Designing an antibody Fv against a PqqD family protein

The target is a PqqD family protein from Microbacterium, or possibly one domain of it. The site is a stretch of helices and loops rich in acidic side chains.

Target sequence: MKRVRPSDQCAVIDDDGVVYVAPLPDGPILVLDGVSALIWQTVCDSQIDDAVAYVADATGQRPEDIAGHVDAFVTDLVRRGALVVDDHG

Starting antibody Fv: VH: EVQLVESGGGLVQPGRSLKLSCLASGSTSSILSMKWIRQAPGKGLEWVASIFLRFSKTYYADTVKGRFTISRDNARNTLYLQMTSLRSEDTALYYCAATAIYNSYPVIDFWGPGTVVTVSS VL: EIVLTQSPTTMAASPGEKVTLNCLASSSVSYITWYQQKSGASPKLWIYGTSNLASGVPNRFSGSGSGTSYSLAISSMEAEDVATYYCLHRSYGARLTFGAGTKLELK

Predicted starting complex, target first:
């Protein structure tokens, strides 16, 4: 899975298990709760090597199914400008 | 390999409190979450509480919610279970356990030997 | 809340017999994990992801099932297989549900 981080072009607030992301200059605020907030928190945390395993542990879903949901989530949020792919080049 | 050693069990009267500890040692970097699981004499396994080591999210079985608190001391590599308002039905061997990744699956892969809690008047 | 019902509660088998232990979920689940517990010992991971044997588990063991019906089978009972076997389901909110266990004994 690709490493990602929150975009510097967004304001991000994590409040008691709900993540609010405001893309600049003029995007609607994204409200991530439940499983979406968990996915955001785990994919953005550099100390978590396996976000899929964390989410599978917390939700009871098969790792294979979680992997697809995580990939779709990351793809969508990169497209929206909320996440940035963290590569070497 | 991870080693878990529980302590703090004992004989207590109903309504009293007790705090269990679990010292984790070894290669703990792969641990996703830690749990308390109990086994009443002659009975099966029962999940009590979980803590995810990142984010410190906690979860409780309905039978203990509001009475027990799971917590962790990162500096001491120690898991705790604070038990209050103890009842006779809380009598059990309490296992400390750790969830790790096992061939892509989260599994409870490490168990301590358990510490006995007896709640009796 | 998911309930796991294991049957039979106790089973005795002679060496060489085929053994099947059942785990029935009250509603559909994604997969089941099995643990073996010998008398006086902590549980051990035995089968994960419904059908995968943990390291060191003899090939005479197998796991199967889907939906609500799952099983652990031993193709040929051996004395070292005497134990209690628990099925486990993990659900949302990190909740864990164990079945009550099946105690397997030598006949």
């Amino acid at each position: 899975m690709k490493r990602v981080r929150p975009s510097d072009q967004c304001a991000v607030i994590d409040d008691d298990g709900v993540v609010y992301v405001a893309p600049l200059p003029d995007g609607p605020i994204l409200v991530l709760d439940g499983v979406s907030a968990l996915i955001w928190q785990t994919v953005c945390d550099s100390q978590i090597d396996d976000a899929v395993a964390y989410v599978a542990d917390a939700t009871g879903q098969r790792p294979e199914d979680i992997a697809g949901h995580v990939d779709a989530f990351v793809t969508d949020l990169v497209r929206r400008g909320a996440l940035v792919v963290d590569d070497h080049g | 390999e991870v080693q878990l050693v529980e302590s703090g069990g004992g004989l207590v009267q109903p309504g009293r409190s007790l705090k269990l500890s679990c010292l984790a040692s070894g290669s703990t970097s792969s641990i996703l979450s830690m749990k308390w699981i109990r086994q009443a004499p002659g009975k099966g396994l029962e999940w009590v509480a979980s803590i995810f080591l990142r984010f410190s999210k906690t979860y409780y079985a309905d039978t203990v919610k509001g009475r027990f608190t799971i917590s962790r001391d990162n500096a001491r590599n120690t898991l705790y279970l604070q038990m209050t308002s103890l009842r006779s039905e809380d009598t059990a061997l309490y296992y400390c356990a750790a969830t790790a990744i096992y061939n892509s699956y989260p599994v409870i892969d490490f168990w301590g030997p358990g510490t006995v809690v007896t709640v009796s008047s | 809340e998911i309930v796991l019902t294991q049957s039979p509660t106790t089973m005795a088998a002679s060496p060489g017999e085929k053994v099947t232990l059942n785990c029935l979920a009250s509603s559909s689940v994604s997969y089941i994990t099995w643990y073996q517990q010998k008398s006086g010992a902590s549980p051990k991971l035995w089968i994960y992801g419904t059908s995968n044997l943990a390291s060191g588990v003899p090939n005479r063991f197998s796991g199967s099932g889907s939906g609500t019906s799952y099983s652990l089978a031993i193709s040929s009972m051996e004395a070292e297989d005497v134990a209690t076997y628990y099925c486990l389901h993990r659900s949302y909110g990190a909740r864990l549900t164990f079945g009550a266990g099946t105690k397997l004994e030598l006949k």

Numbering is sequential along each chain. Antibody residues are marked heavy-chain or light-chain, and unmarked residues belong to the target. The site includes Asp45 and Asp50 in a loop, a helix bearing Ala53, Tyr54 and Asp57, a loop from Gly60 to Arg62, and helical Pro63 and Glu64. All structures and binding effects here are computed, and only experiments could confirm them. Each variant is built on and compared with the incumbent, the best design so far.

1. Heavy-chain phenylalanine 55, which lies against Gln41, Thr42, Asp45 and Ile48, changes to isoleucine. Light-chain glycine 93, whose backbone hydrogen-bonds to Ala58, changes to alanine. Predicted affinity is about the same, and the incumbent stays. The isoleucine meets Tyr54 while the alanine only grazes Ala58, so new packing may offset lost contacts.

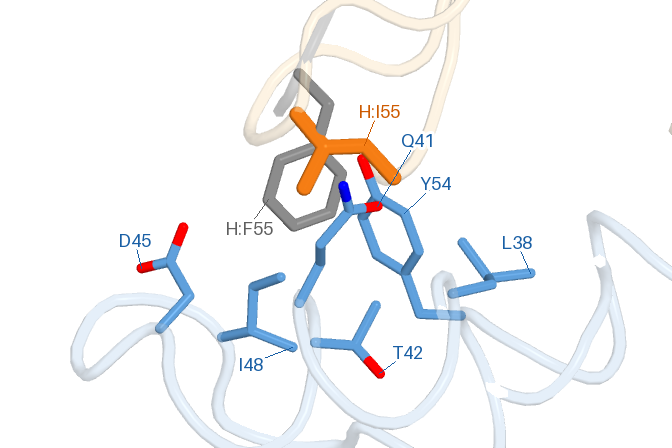
Heavy-chain phenylalanine 55 (gray) to isoleucine (orange), with target residues including Gln41, Ile48 and Tyr54 in blue. Each close-up shows one of several predicted models, with close polar atoms joined by dashes; the text follows the consensus of the predictions, so the two can differ.

2. The replacements are heavy-chain serine 33 to threonine and light-chain arginine 90 to aspartate. The serine hydrogen-bonds to Asp57, and the arginine forms a salt bridge with it. The variant underperforms in silico and cannot be placed reliably. Repulsion between the new aspartate and Asp57 is plausible, though neither replacement is isolated.

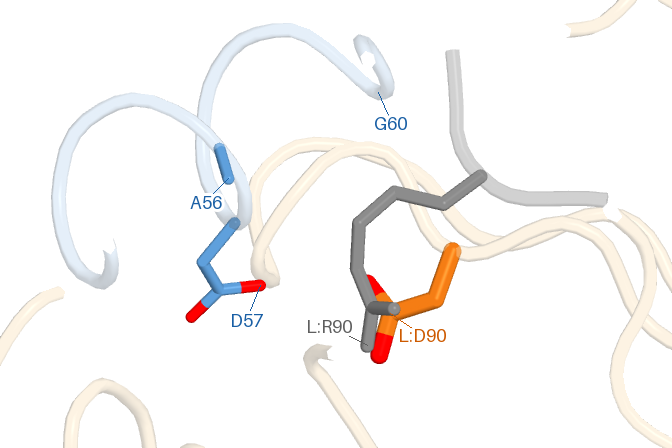
Light-chain arginine 90 to aspartate near Asp57 and Gly60, overlaid on the incumbent's pose.

3. Light-chain arginine 90, the partner of Asp57, changes to histidine, and light-chain serine 91, which brushes Ala58 through Gly60, to glutamate. Predicted affinity holds level, so neither is kept. Both new residues make only marginal contact, suggesting that this salt bridge is dispensable here.

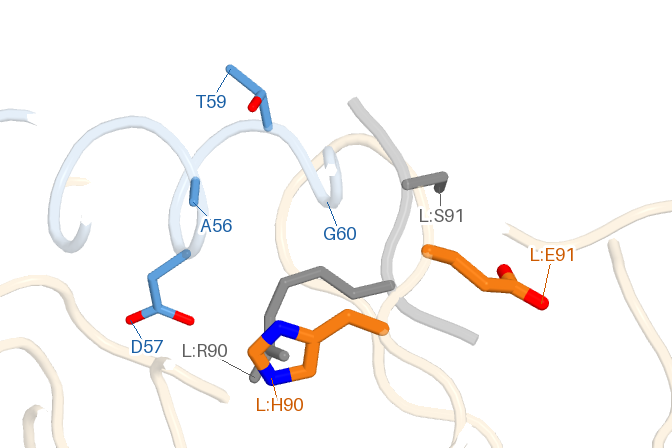
Light-chain arginine 90 to histidine and serine 91 to glutamate, near Asp57, Thr59 and Gly60.

4. Heavy-chain leucine 32 changes to tyrosine, heavy-chain arginine 54 to leucine and heavy-chain isoleucine 101 to serine. The original residues respectively cover Ala53 and Tyr54, pair with Asp45, and touch Asp50 and Ala53. Predicted affinity is lower. The pose is uncertain, but lost charge pairing and disturbed helix packing could both contribute.

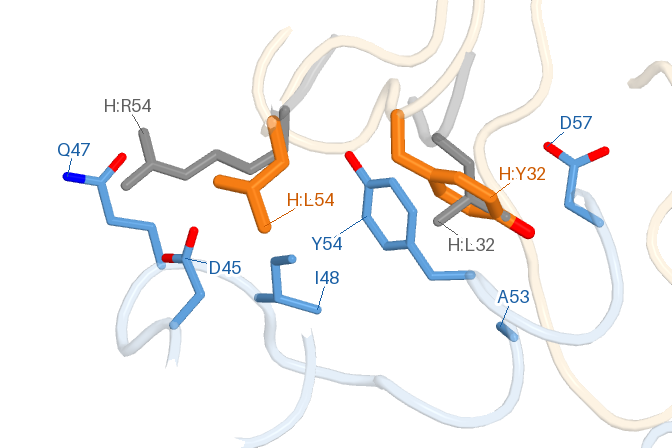
Heavy-chain arginine 54 to leucine and leucine 32 to tyrosine near Asp45 and Tyr54, overlaid on the incumbent's pose.

5. Heavy-chain isoleucine 101, against Asp50 and Ala53, changes to proline. Light-chain serine 30, which has a backbone hydrogen bond with Arg62, changes to asparagine. The variant outperforms in silico and becomes the incumbent. Proline keeps the same partners, asparagine adds a hydrogen bond to the Gly60 backbone, and heavy-chain Ser104 gains one to Asp50. These bonds and a stiffer loop may share the credit.

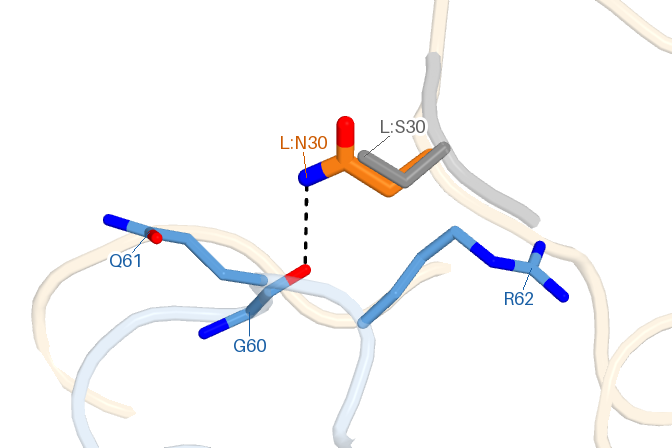
Light-chain serine 30 to asparagine, beside Gly60, Gln61 and Arg62.

6. Heavy-chain tyrosine 105, which rests on Pro63 and hydrogen-bonds to Arg62 and Glu64, changes to histidine. Predicted affinity is essentially unchanged, and tyrosine stays. Histidine retains only the Pro63 contact, so a ring there may matter more than the hydrogen bonds.

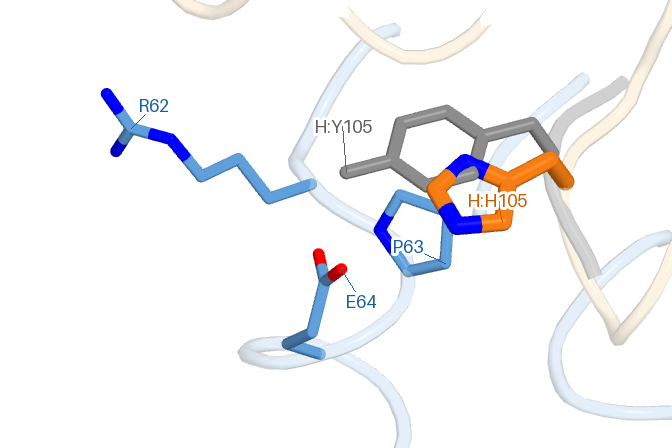
Heavy-chain tyrosine 105 to histidine, beside Arg62, Pro63 and Glu64.

7. Heavy-chain phenylalanine 52, set against Tyr54, Asp57 and Ala58, changes to tryptophan. The result is a computed tie, leaving the incumbent in place. The larger ring trades Asp57 for Leu38, suggesting room for either aromatic.

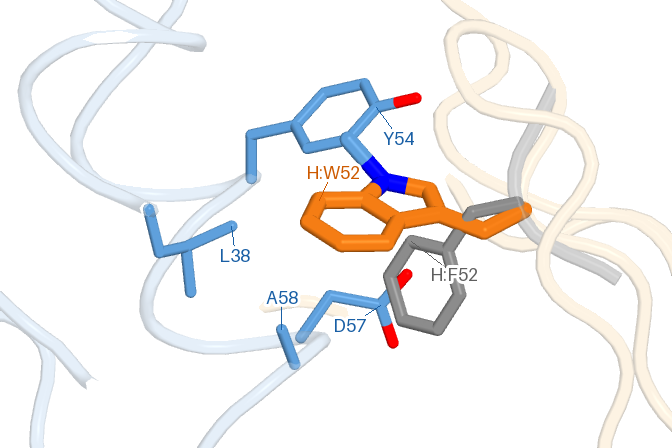
Heavy-chain phenylalanine 52 to tryptophan, among Leu38, Tyr54, Asp57 and Ala58.

8. Heavy-chain proline 101, on Asp50 and Ala53, changes to leucine, and heavy-chain proline 106, on Ala56 and Asp57, to glutamine. Predicted affinity is far lower, and no dependable pose emerges. Proline restricts the backbone, so removing both may unsettle the heavy-chain CDR3 loop.

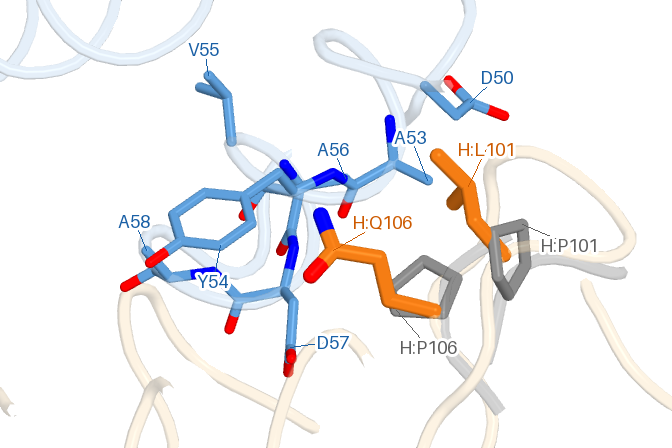
Heavy-chain proline 101 to leucine and proline 106 to glutamine near Ala53 and Asp57, overlaid on the incumbent's pose.

9. Light-chain alanine 94, bonded backbone to backbone with Ala58, changes to serine. Predicted affinity is higher, and the replacement is carried forward. The backbone bond shifts to Asp57, which the serine also touches and engages in a further hydrogen bond. A small hydroxyl donor probably suits this acidic residue.

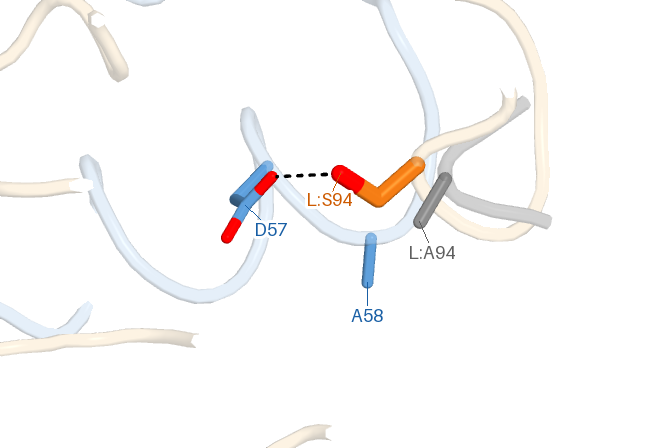
Light-chain alanine 94 to serine, beside Asp57 and Ala58.

10. Heavy-chain leucine 32, on Ala53, Tyr54 and Asp57, changes to isoleucine. Light-chain tyrosine 31, on Arg62, changes to glutamate, and light-chain serine 91, at the interface margin, to threonine. This variant outperforms in silico and takes over as incumbent. The replaced positions keep similar contacts, but light-chain Arg90 now hydrogen-bonds to the backbones of Ala56 and Gln61, while heavy-chain Lys35 loses its salt bridge to Asp57. The benefit may be indirect and cannot be assigned to one replacement.

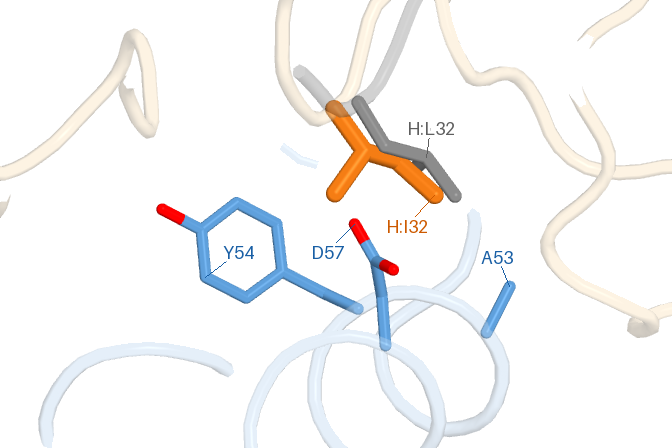
Heavy-chain leucine 32 to isoleucine, beside Ala53, Tyr54 and Asp57.

11. Light-chain arginine 90, which touches Gly60 and bonds to the Ala56 and Gln61 backbones, changes to asparagine. The variant underperforms in silico. Asparagine hydrogen-bonds to Asp57 instead, and light-chain Glu31 sits near the like-charged Glu64. Shorter reach and this repulsion may explain the loss.

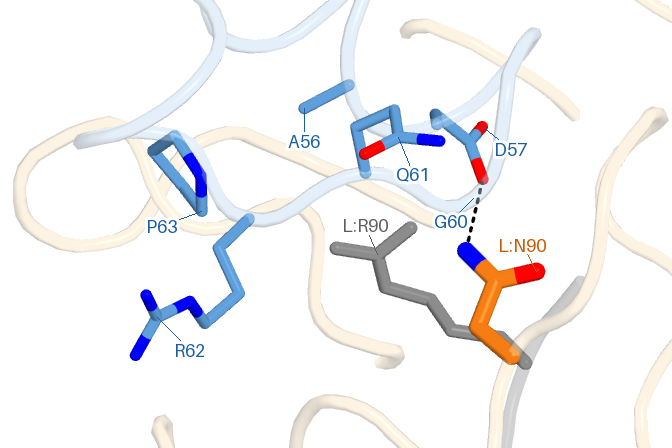
Light-chain arginine 90 to asparagine, near Ala56, Asp57, Gly60 and Gln61.

12. Heavy-chain isoleucine 32, on Ala53, Tyr54 and Asp57, returns to leucine, and light-chain arginine 90, bonded to Ala56 and Gln61, changes to phenylalanine. Predicted affinity is much lower, with no trustworthy pose. Since leucine serves in earlier incumbents, suspicion falls on the bulky ring, which cannot donate hydrogen bonds.

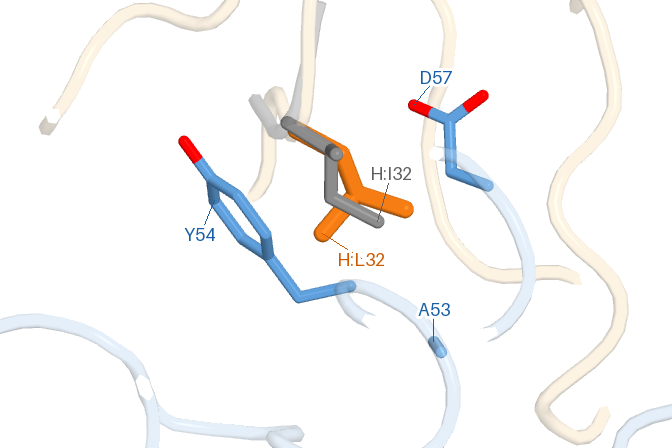
Heavy-chain isoleucine 32 to leucine, beside Ala53, Tyr54 and Asp57.

13. Heavy-chain methionine 34, which has no lasting target contact, changes to leucine, and light-chain tyrosine 92, on Thr59, to serine. Predicted affinity scarcely moves, and neither is adopted. Leucine stays out of the interface and serine still meets Thr59, so the ring appears unnecessary.

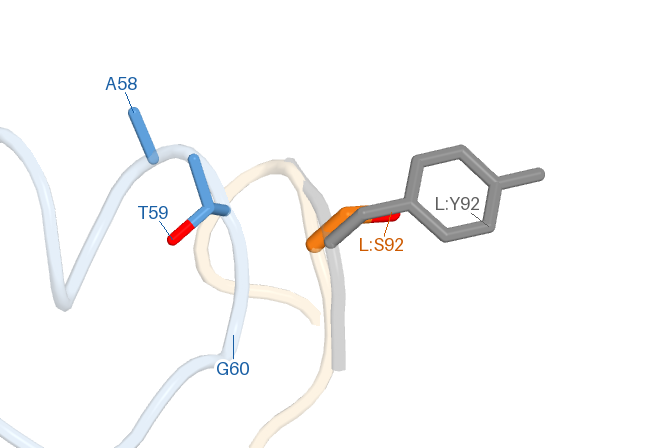
Light-chain tyrosine 92 to serine, beside Ala58, Thr59 and Gly60.

14. The replacements are heavy-chain serine 33 to threonine, light-chain glutamate 31 to tyrosine and light-chain tyrosine 92 to serine. The old residues contact Asp57, Arg62 and Thr59 respectively. In silico the variant draws level with the incumbent, which stays. Threonine preserves the Asp57 bond and tyrosine adds Pro63, perhaps balancing fainter contact from the new serine and the lost backbone bonds of light-chain Arg90.

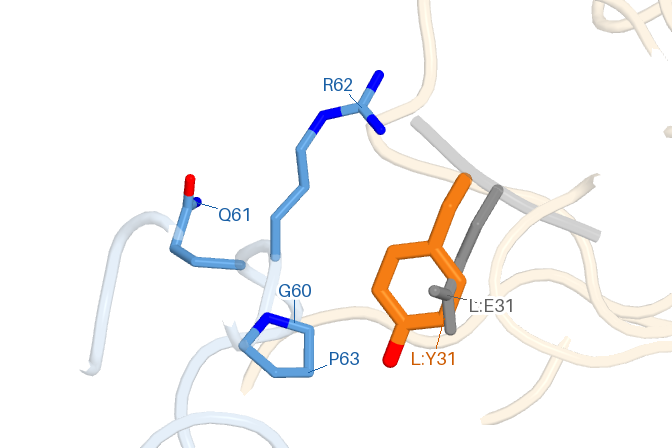
Light-chain glutamate 31 to tyrosine, near Arg62 and Pro63.

15. Light-chain asparagine 30 changes to leucine, light-chain threonine 91 to asparagine and light-chain serine 94 to leucine. The original asparagine and serine hydrogen-bond to Gly60 and Asp57 respectively, while the threonine skims both. The variant underperforms by a wide margin in silico. Both leucines touch the target without those bonds, suggesting that nonpolar bulk is a poor substitute.

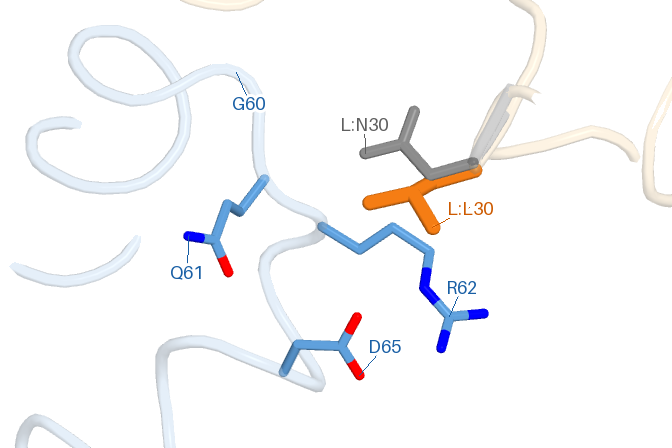
Light-chain asparagine 30 to leucine, near Gly60, Gln61 and Arg62.

16. Heavy-chain leucine 53, without a stable contact, changes to asparagine. Heavy-chain arginine 54, paired with Asp45, changes to threonine, and heavy-chain tyrosine 105, on Pro63 and Glu64, to methionine. Predicted affinity is far lower. Some packing survives, but the Asp45 salt bridge, the Glu64 hydrogen bond and the bond from heavy-chain Ser104 to Asp50 disappear. Their combined loss is a likely cause.

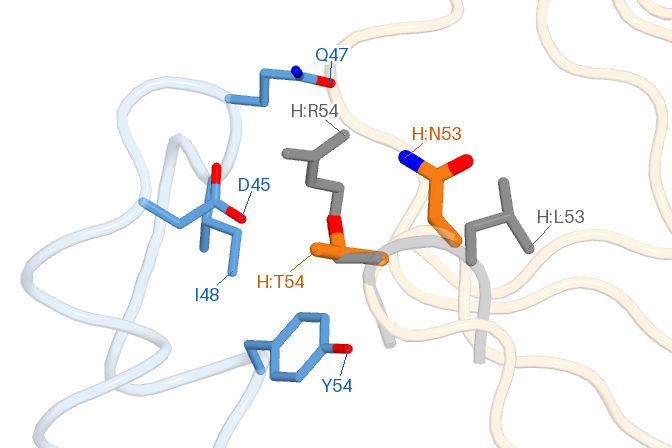
Heavy-chain arginine 54 to threonine and leucine 53 to asparagine, near Asp45, Ile48 and Tyr54.

17. Heavy-chain proline 101, against Asp50 and Ala53, changes to valine. This alone makes predicted affinity much lower. Valine keeps only Ala53, heavy-chain Ile32 loses that residue, and light-chain Ser94 loses its backbone bond to Asp57, although other contacts form. Proline probably holds a loop shape on which the wider interface depends.

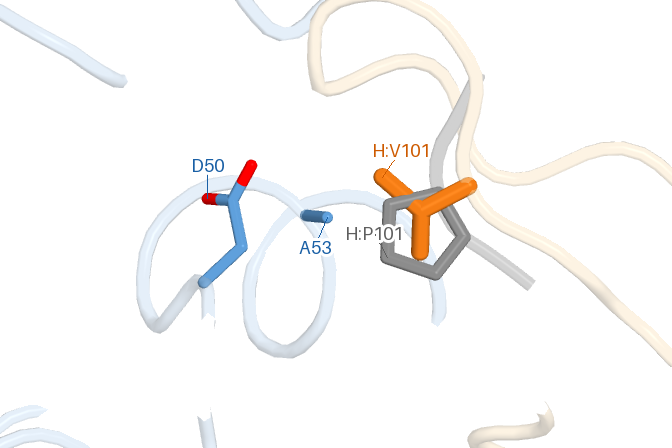
Heavy-chain proline 101 to valine, beside Asp50 and Ala53.

The best design is variant 10, with far higher predicted affinity than the start and a confidently modelled interface. It carries heavy-chain Ile32 and Pro101, and light-chain Asn30, Glu31, Thr91 and Ser94.

Final sequence: VH: EVQLVESGGGLVQPGRSLKLSCLASGSTSSIISMKWIRQAPGKGLEWVASIFLRFSKTYYADTVKGRFTISRDNARNTLYLQMTSLRSEDTALYYCAATAPYNSYPVIDFWGPGTVVTVSS VL: EIVLTQSPTTMAASPGEKVTLNCLASSSVNEITWYQQKSGASPKLWIYGTSNLASGVPNRFSGSGSGTSYSLAISSMEAEDVATYYCLHRTYGSRLTFGAGTKLELK

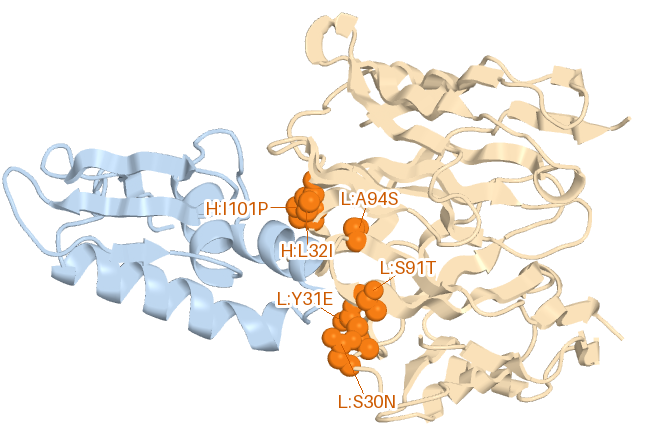
The final complex, with the target pale blue, the antibody pale orange and side chains that differ from the start as orange spheres.

The predictions favor nonpolar packing along the target's central helix, surrounded by hydrogen-bond donors for its acids and exposed backbone. Single replacements give the clearest support to a rigid proline at heavy-chain 101, a small hydroxyl at light-chain 94 facing Asp57 and, in the final setting, a long arginine at light-chain 90. Combined replacements suggest keeping heavy-chain Arg54 for Asp45, light-chain Asn30 for the Gly60 backbone, and heavy-chain Ile32 and Pro106 against the helix.

There is more latitude elsewhere: either tested ring at heavy-chain 52 and 105, serine or threonine at heavy-chain 33, and tyrosine or serine at light-chain 92. The predictions disfavor valine at heavy-chain 101 and asparagine at light-chain 90. They also disfavor combinations that put aspartate or phenylalanine at light-chain 90, remove heavy-chain Arg54, or exchange the donors at light-chain 30 and 94 for leucine.